# Binder edits against NmtR: what does each change do?

The target is the HTH-type transcriptional regulator NmtR from Planctomycetia.

Target sequence: MPYRLLAATELAEFLRALAHPRRIQILEELRNDEQDVASLKEATGLTQSSVSQHLMVLRAHRVVSERREGRRVFYRLRTVELADWLVEGMDFLPPMNQRDGELRKAIRKAISKWSD

Starting design, the first current lead: MSERARRILELLEQLLPFARKDAELVNAVMYKVVYGQEVEVSNPVDEEEYKEIEALFEEIFELAGGDSDLVMFLTAAAYSVNLAREEAEEARQ

Predicted structure:
Amino acid sequence: MPYRLLAATELAEFLRALAHPRRIQILEELRNDEQDVASLKEATGLTQSSVSQHLMVLRAHRVVSERREGRRVFYRLRTVELADWLVEGMDFLPPMNQRDGELRKAIRKAISKWSD
Amino acid sequence: MSERARRILELLEQLLPFARKDAELVNAVMYKVVYGQEVEVSNPVDEEEYKEIEALFEEIFELAGGDSDLVMFLTAAAYSVNLAREEAEEARQ
Repeated sequence: MPYRLLAATELAEFLRALAHPRRIQILEELRNDEQDVASLKEATGLTQSSVSQHLMVLRAHRVVSERREGRRVFYRLRTVELADWLVEGMDFLPPMNQRDGELRKAIRKAISKWSD
Repeated sequence: MSERARRILELLEQLLPFARKDAELVNAVMYKVVYGQEVEVSNPVDEEEYKEIEALFEEIFELAGGDSDLVMFLTAAAYSVNLAREEAEEARQ
């Protein structure tokens, strides 16, 4: 197998793990600190079951890692820079018209406030 | 598709209703079966459900050749299907 195809395959699997609005939301909640399922449920408004399923997808693709404290599990970004990288990814969205461009700018600004 | 792969898919499908109800429990049982790790859960544990989920993961683990990371990956793949189905149902309402 050519190394370029192997690398592209690995990148595609990573991107597939990110390709869900609720998983992006979870990753942004993890920007500044690790969190357990209960905290992520509170922050996202998702059910415990939905949060737990999304976290397993992220974990299996090594986007997040867990830290154990006894029997308690806390999740964190495996690479802390991922949250900023996702915000920068908004620059790749195509402009459709002025309203869409202003909406994207507003969303980017709102997401950056999550770090503050 | 091999008979082993077909059986694994059947077992994963049986996990999905348990995960729709309480994926934290399903994850905790997976960690215990394939990694030997005890994980705390938020809800009271129904022992009958626990044993059913445990039996499913024990068979998946054996069919996966004792590959813990493969079981985690397969579980996550099944969850992706489960989540997509739930979203499609919500969009119709």

Nothing here has been tested in a laboratory: every structure, and every effect on binding, is a model's prediction.

1. What happens when two helix residues of the binder change together, Asn27→Asp/Met72→Phe? The pair is predicted to bind far more weakly, so the current lead stays. In the lead, the Asn27 side chain hydrogen-bonds to the backbone of the target's Ser52 and rests against its Met56; Asp27 has only slight contact with either. Phe72 still covers the target's Met56, Arg59 and Ala60, as Met72 did. The loss therefore probably lies more with Asp27, whose negative charge replaces a neutral amide.

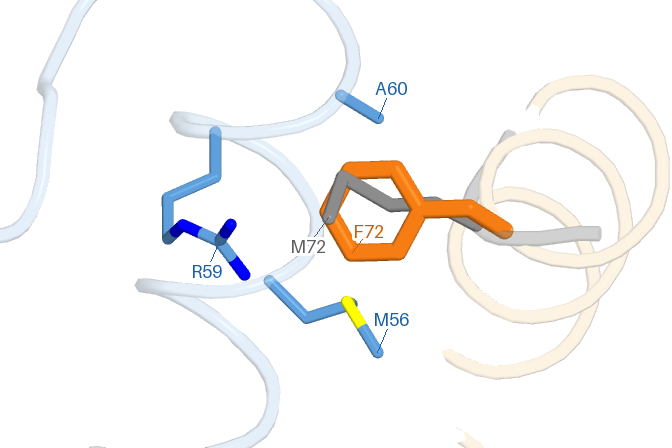
Met72→Phe in close-up, with the old side chain gray, the new one orange and the target's Met56, Arg59 and Ala60 blue. The close-ups each come from a single predicted structure, whose polar contacts are dashed; the text follows the consensus of the predictions, so the two can differ.

2. How does the design respond to Lys21→Glu/Ala76→Asp/Asn82→Asp, the first in helix 1 and the others in helix 4? It is a far poorer predicted binder, and none of the edits is kept. Lys21 has little contact to lose, but Ala76 sits against the target's Met56 and Val57, and Asn82 hydrogen-bonds to its Gln53. With the edits in, the model can no longer place the binder with confidence. One likely contributor is Asp76, which would bring a charge to a nonpolar patch, though the three edits cannot be separated.

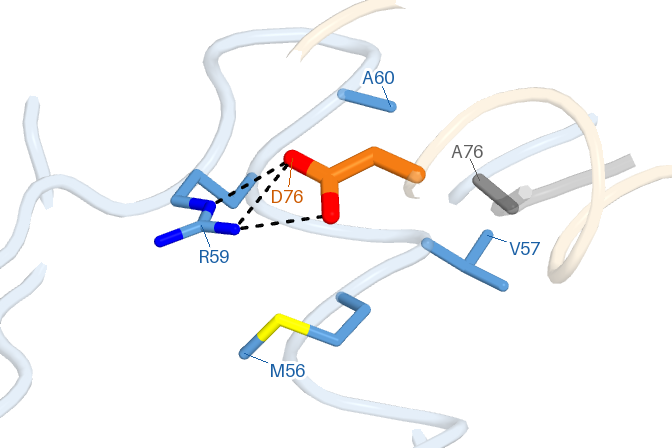
Ala76→Asp in close-up, with the target's Met56, Val57, Arg59 and Ala60.

3. Can Ala23, in helix 2, and Asn82, in helix 4, take larger side chains, as Ala23→Leu/Asn82→Arg? Predicted affinity falls by a large margin, and the lead is unchanged. Ala23 makes a backbone hydrogen bond to the target's Ser49 and lies close against Ser49, Ser52 and Gln53. Asn82 again stands to lose its bond to Gln53. No reliable pose emerges for the variant. Leucine may simply be too big for the space alanine fills, but arginine could be equally to blame.

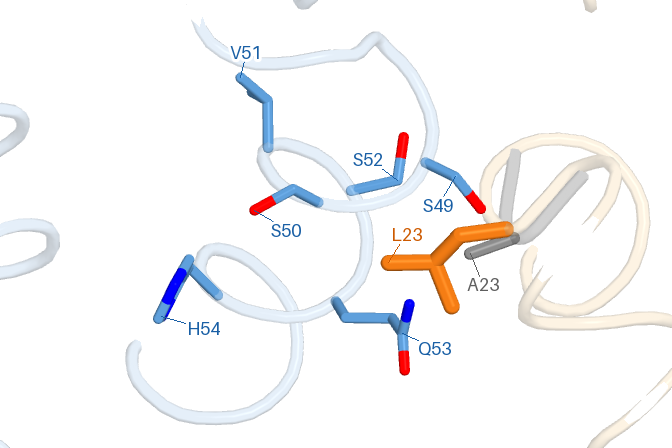
Ala23→Leu in close-up, the variant laid onto the earlier design's pose, with the target's Ser49 to His54.

4. What do Ala19→His/Val39→Ile/Asp69→Glu do, at the end of helix 1, in a loop and in helix 4? Together they are predicted to weaken binding, and the lead stands. On paper the contacts look good: the backbone of His19 bonds to the target's Ser49 and also Gln53, Ile39 still packs against Val73, and Glu69 forms a salt bridge with Arg62. Yet Arg20 loses its backbone bond to Ser49, and Ala23 its contact with Ser52. The bulk of His19 may disturb these neighbors.

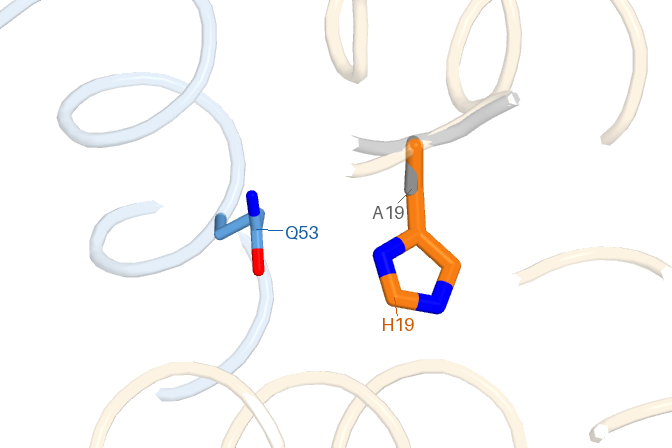
Ala19→His in close-up, with the target's Gln53.

5. Does the binder gain or lose from Asp22→Gly/Glu24→Phe/Glu87→Gln, two edits near the start of helix 2 and one in helix 4? This is a predicted loss, and nothing is carried forward. Phe24 leaves the target's Gln48 for Val37, while Gln87 still touches His20 but no longer hydrogen-bonds to it. Farther off, loop residues Gln37, Glu38 and Glu40 lose contacts with the target's Arg68 and Arg71. A large aromatic ring at position 24 may shift the binder, but the trio hides which edit matters most.

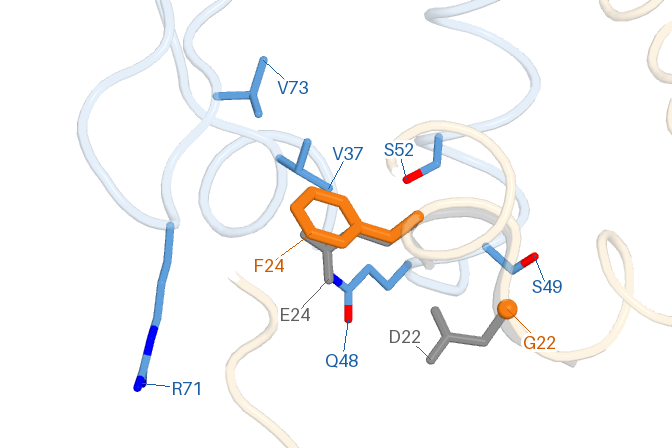
Glu24→Phe and Asp22→Gly in close-up, with the target's Val37, Gln48, Ser49, Ser52, Arg71 and Val73.

6. What if helix 4 changes at two places, Met72→Gln/Glu87→Arg? The result is a far poorer predicted binder, so both residues revert. Met72 covers the target's Met56, Arg59 and Ala60, and Glu87 hydrogen-bonds to His20. The altered binder has no dependable placement, so its contacts cannot be read. Polar glutamine is probably a weak substitute for methionine beside Met56 and Ala60, though the arginine may share the blame.

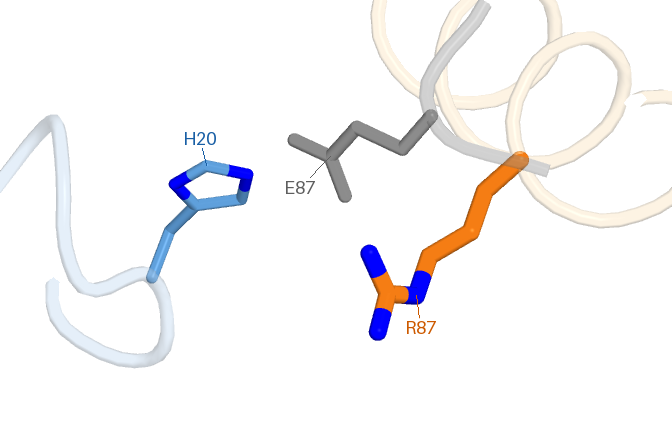
Glu87→Arg in close-up, the variant laid onto the earlier design's pose, with the target's His20.

7. Where does Arg20→Ser/Tyr31→His/Met72→Phe leave the design, with one edit in each of helices 1, 2 and 4? Predicted affinity is about level, and the lead is kept as it was. Ser20 keeps the backbone bond to the target's Ser49, as a backbone contact can survive a side-chain change. His31 trades Tyr31's hydrogen bond to Glu66 for one to Arg59, and Phe72 covers the same three residues as methionine. Some packing by Ala23, Phe73 and Ala76 is lost. Phe72 seems tolerable, which strengthens the suspicion about Asp27 in round 1.

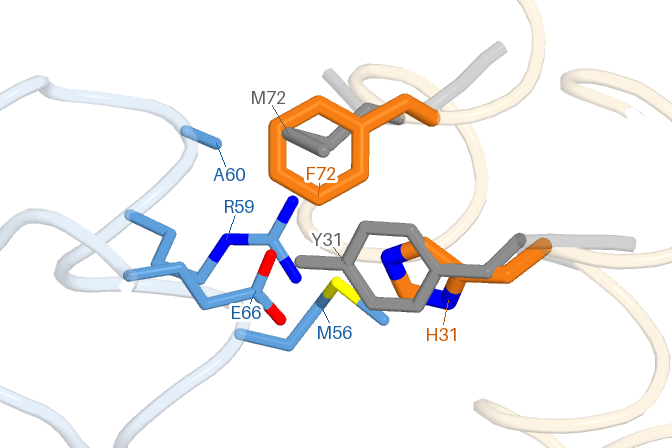
Met72→Phe and Tyr31→His in close-up, with the target's Met56, Arg59, Ala60 and Glu66.

8. What follows from Ala19→Asn/Glu40→Lys, in helix 1 and a loop? The edits are predicted to weaken binding severely, and the lead remains. Ala19 offers a backbone hydrogen bond to the target's Ser49; Glu40 pairs backbone to backbone with Arg71 and packs against it. Neither contact can be traced in the variant, whose pose is uncertain. Lys40 would put a positive charge near the positive Arg71, a plausible source of repulsion, but Asn19 is not cleared.

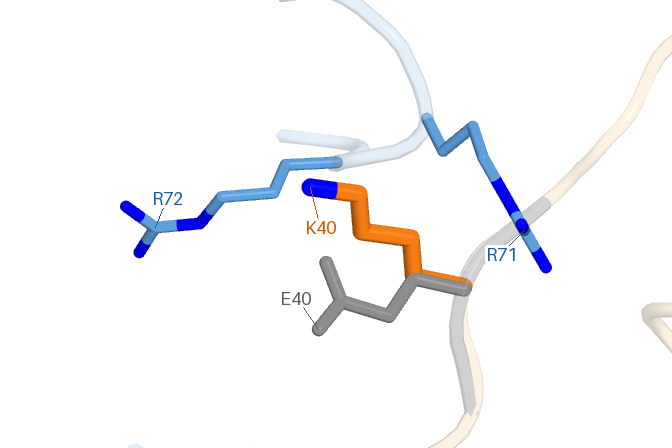
Glu40→Lys in close-up, the variant laid onto the earlier design's pose, with the target's Arg71 and Arg72.

9. How does Glu40→Lys fare in other company, as Glu40→Lys/Tyr79→Leu/Leu83→Ile? Again predicted affinity drops steeply, and the lead holds. Tyr79 rests on the target's Gln53 and Met56, and Leu83 on Gln53 and His54, both from helix 4. The model gives no trustworthy arrangement for the new side chains. Lys40 is common to this round and the last, which fits a charge clash with Arg71 without proving it.

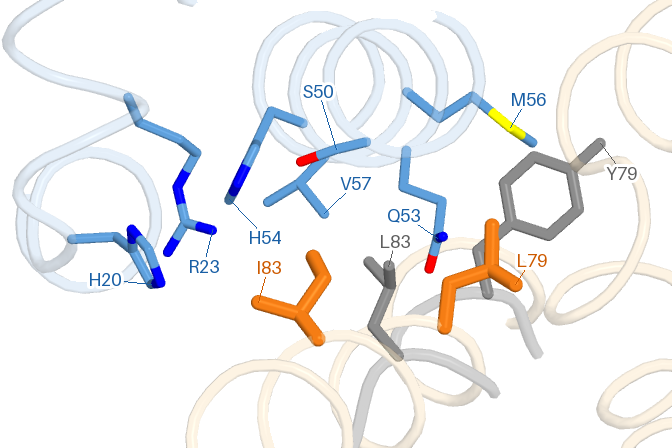
Leu83→Ile and Tyr79→Leu in close-up, with the target's His20, Arg23, Ser50, Gln53, His54, Met56 and Val57.

10. What does Met30→Ser/Glu40→Val do, in helix 2 and the loop? It makes a poorer predicted binder, and the edits are dropped. Val40 keeps both the backbone pairing with the target's Arg71 and the packing on it. Ser30, by contrast, hardly reaches Met56, which Met30 covered, and Met72 loses Ala60. A new hydrogen bond from Tyr35 to Arg59 does not make up for this. The small, polar serine is the likelier cause, though Val40 also gives up a negative charge.

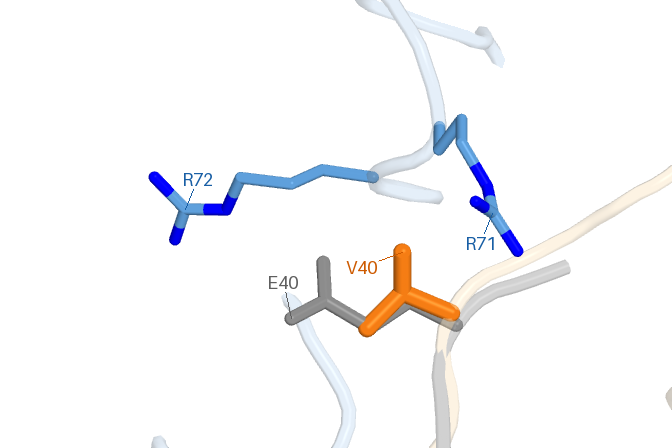
Glu40→Val in close-up, with the target's Arg71 and Arg72.

11. What do Gln37→Leu/Glu86→Met bring, in the loop and in helix 4? A predicted gain: both edits are carried forward and the design becomes the current lead. Leu37 packs against the target's Arg68 just as Gln37 did, and Met86 has only light contact with Ser50 and Gln53. Elsewhere, Ala19 adds a backbone bond to Gln53 and Leu83 reaches Ser50. These changes are modest, and they do not show which edit helps.

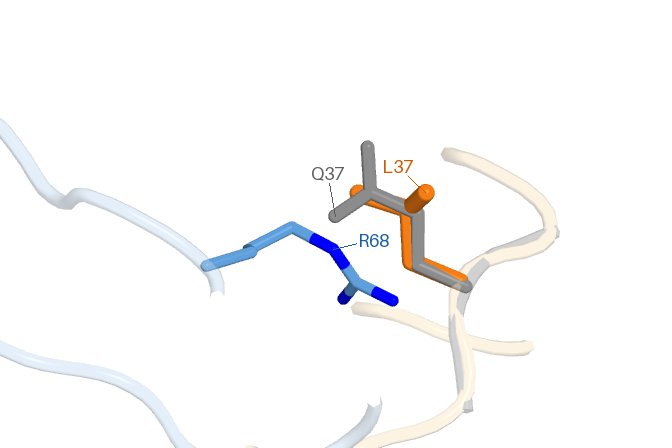
Gln37→Leu in close-up, with the target's Arg68.

12. On this new lead, what is the effect of Lys32→Glu/Phe73→Arg/Ser80→Glu, in helices 2 and 4? The trio is predicted to bind more tightly, and all three edits join the lead. Glu80 forms a salt bridge with the target's Arg23 and packs on Val57, where Ser80 made little contact. Arg73 gives up Phe73's packing on His61 for a light touch on Ala60, and residue 32 meets nothing steadily before or after. The opposite charges at Glu80 and Arg23 offer the clearest explanation, but the edits were not tried apart.

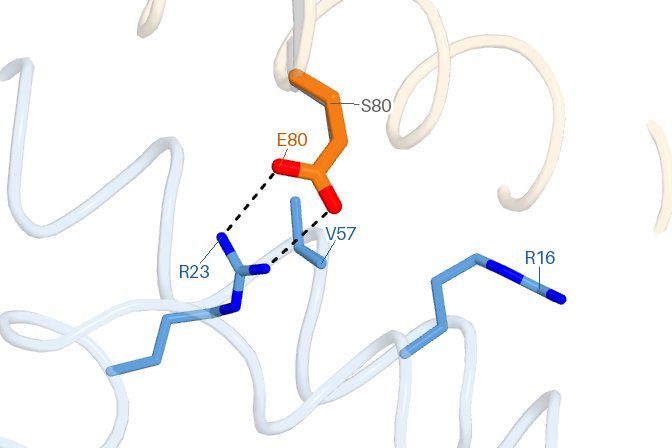
Ser80→Glu in close-up, the old binder laid onto the new pose, with the target's Arg16, Arg23 and Val57.

13. What happens if residue 80 changes charge while residue 19 grows, as Ala19→Trp/Glu80→Arg? Predicted affinity collapses, and the lead is retained. At stake are Ala19's backbone bonds to the target's Ser49 and Gln53, and Glu80's salt bridge with Arg23. The variant cannot be positioned reliably. Arg80 would set like charge near Arg23, and Trp19 is far bulkier than alanine; either could be responsible.

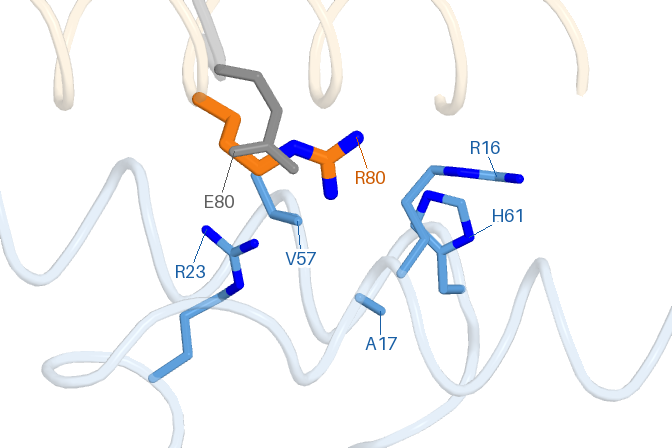
Glu80→Arg in close-up, the variant laid onto the earlier design's pose, with the target's Arg16, Ala17, Arg23, Val57 and His61.

14. Do three helix 4 edits, Arg73→Glu/Met86→Gln/Glu90→Asp, matter to the design? Yes: they are predicted to weaken binding, and the lead keeps its own residues. Glu73 touches the target's Ala60 as lightly as Arg73 did, Gln86 loses Met86's faint contact with Gln53, and residue 90 has no steady partner either way. Contacts this small do not explain the loss.

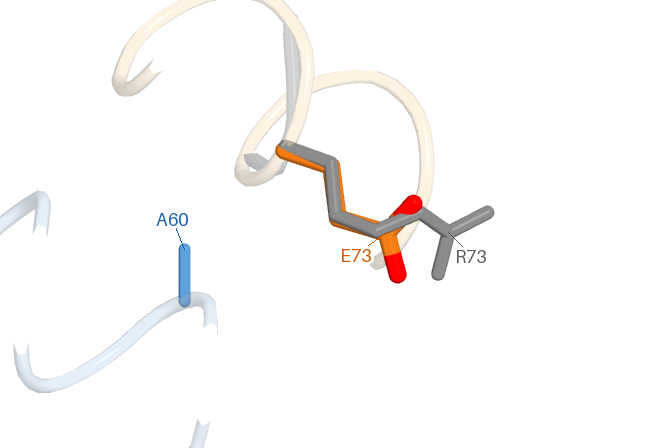
Arg73→Glu in close-up, with the target's Ala60.

15. How does the lead take Ala19→Phe/Glu40→Met/Arg92→Tyr, in helix 1, the loop and the end of helix 4? It becomes a much poorer predicted binder, so nothing changes. Arg92 has no steady contact to lose, while Ala19 holds the target's Ser49 and Gln53 through its backbone, and Glu40 holds Arg71. The model finds no firm pose for the variant. Bulk at position 19 is again a reasonable suspect, alongside the lost negative charge at 40.

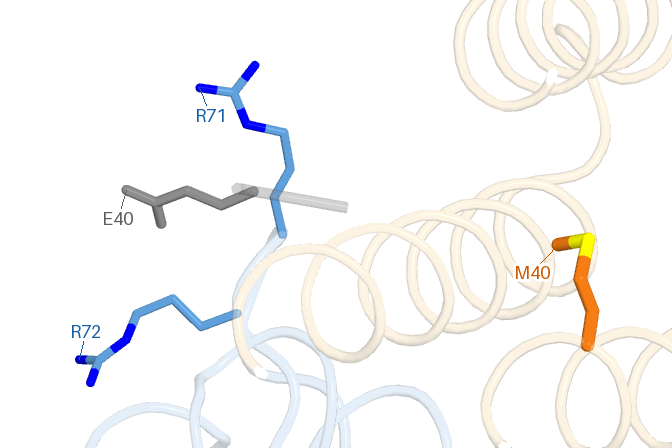
Glu40→Met in close-up, the variant laid onto the earlier design's pose, with the target's Arg71 and Arg72.

16. What if residue 23 shrinks and the loop gains a charge, as Ala23→Gly/Leu37→Glu? Binding is predicted to be essentially unchanged, and the lead is not replaced. Gly23 keeps its backbone bond to the target's Ser49 and adds one to Gln48, but loses its packing on Ser49, Ser52 and Gln53. Glu37 forms a salt bridge with Arg68, yet also lies near the negative Glu66. Such gains and losses may roughly cancel.

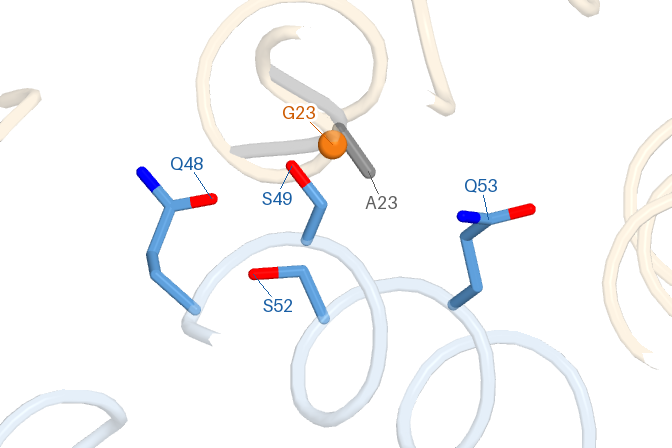
Ala23→Gly in close-up, with the target's Gln48, Ser49, Ser52 and Gln53.

17. What do Met72→Asn/Glu90→Phe do, both in helix 4? The pair is a predicted loss, and the lead survives intact. Asn72 hydrogen-bonds to the target's Arg59 and still packs on Ala60, but drops Met56. Tyr31 gains contact with Arg59, and Phe90 finds no steady partner. The new polar contacts apparently do not repay the lost nonpolar cover on Met56.

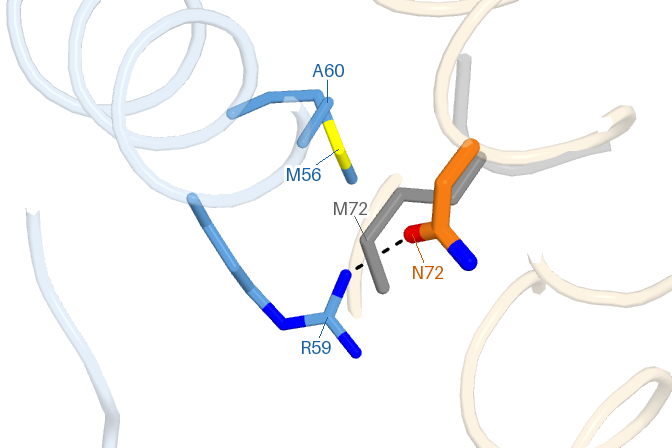
Met72→Asn in close-up, with the target's Met56, Arg59 and Ala60.

The best design overall is the lead from round 12, which differs from the start by Lys32→Glu/Gln37→Leu/Phe73→Arg/Ser80→Glu/Glu86→Met. It is predicted to bind far more tightly than the starting design.

Final design: MSERARRILELLEQLLPFARKDAELVNAVMYEVVYGLEVEVSNPVDEEEYKEIEALFEEIFELAGGDSDLVMRLTAAAYEVNLARMEAEEARQ

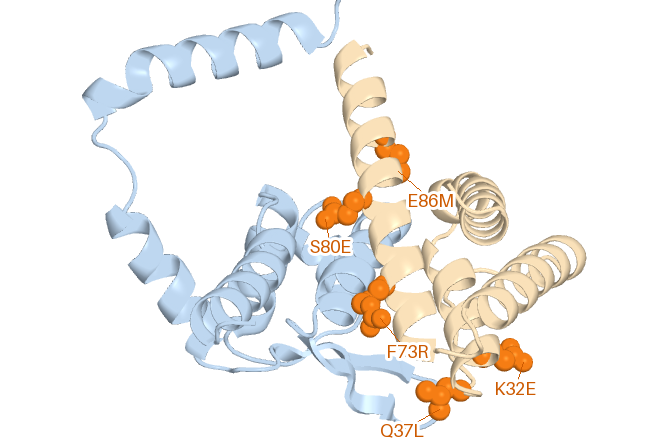
The whole final complex, with the target pale blue, the binder pale orange and the side chains that differ from the start as orange spheres.

What does this target want from a binder? The predictions favor a small residue where helices 1 and 2 meet the target's Ser49 to Gln53: alanine at 19, where every larger replacement sits in a losing set, and alanine or perhaps glycine at 23. They favor neutral asparagine at 27 and 82, for Ser52 and Gln53. Around the target's Met56, they favor nonpolar cover: methionine at 30, methionine or phenylalanine at 72, alanine at 76 and probably tyrosine at 79. Polar replacements at 30, 72 and 76 all come with losses.

Near the target's arginines, negative charge looks useful: glutamate at 40 by Arg71 and at 80 by Arg23. Lysine at 40 and arginine at 80 are best avoided. Position 37 seems more forgiving, since leucine and glutamate both appear in strong predicted binders. Because every round combined edits, these are preferences to test one at a time, not settled rules.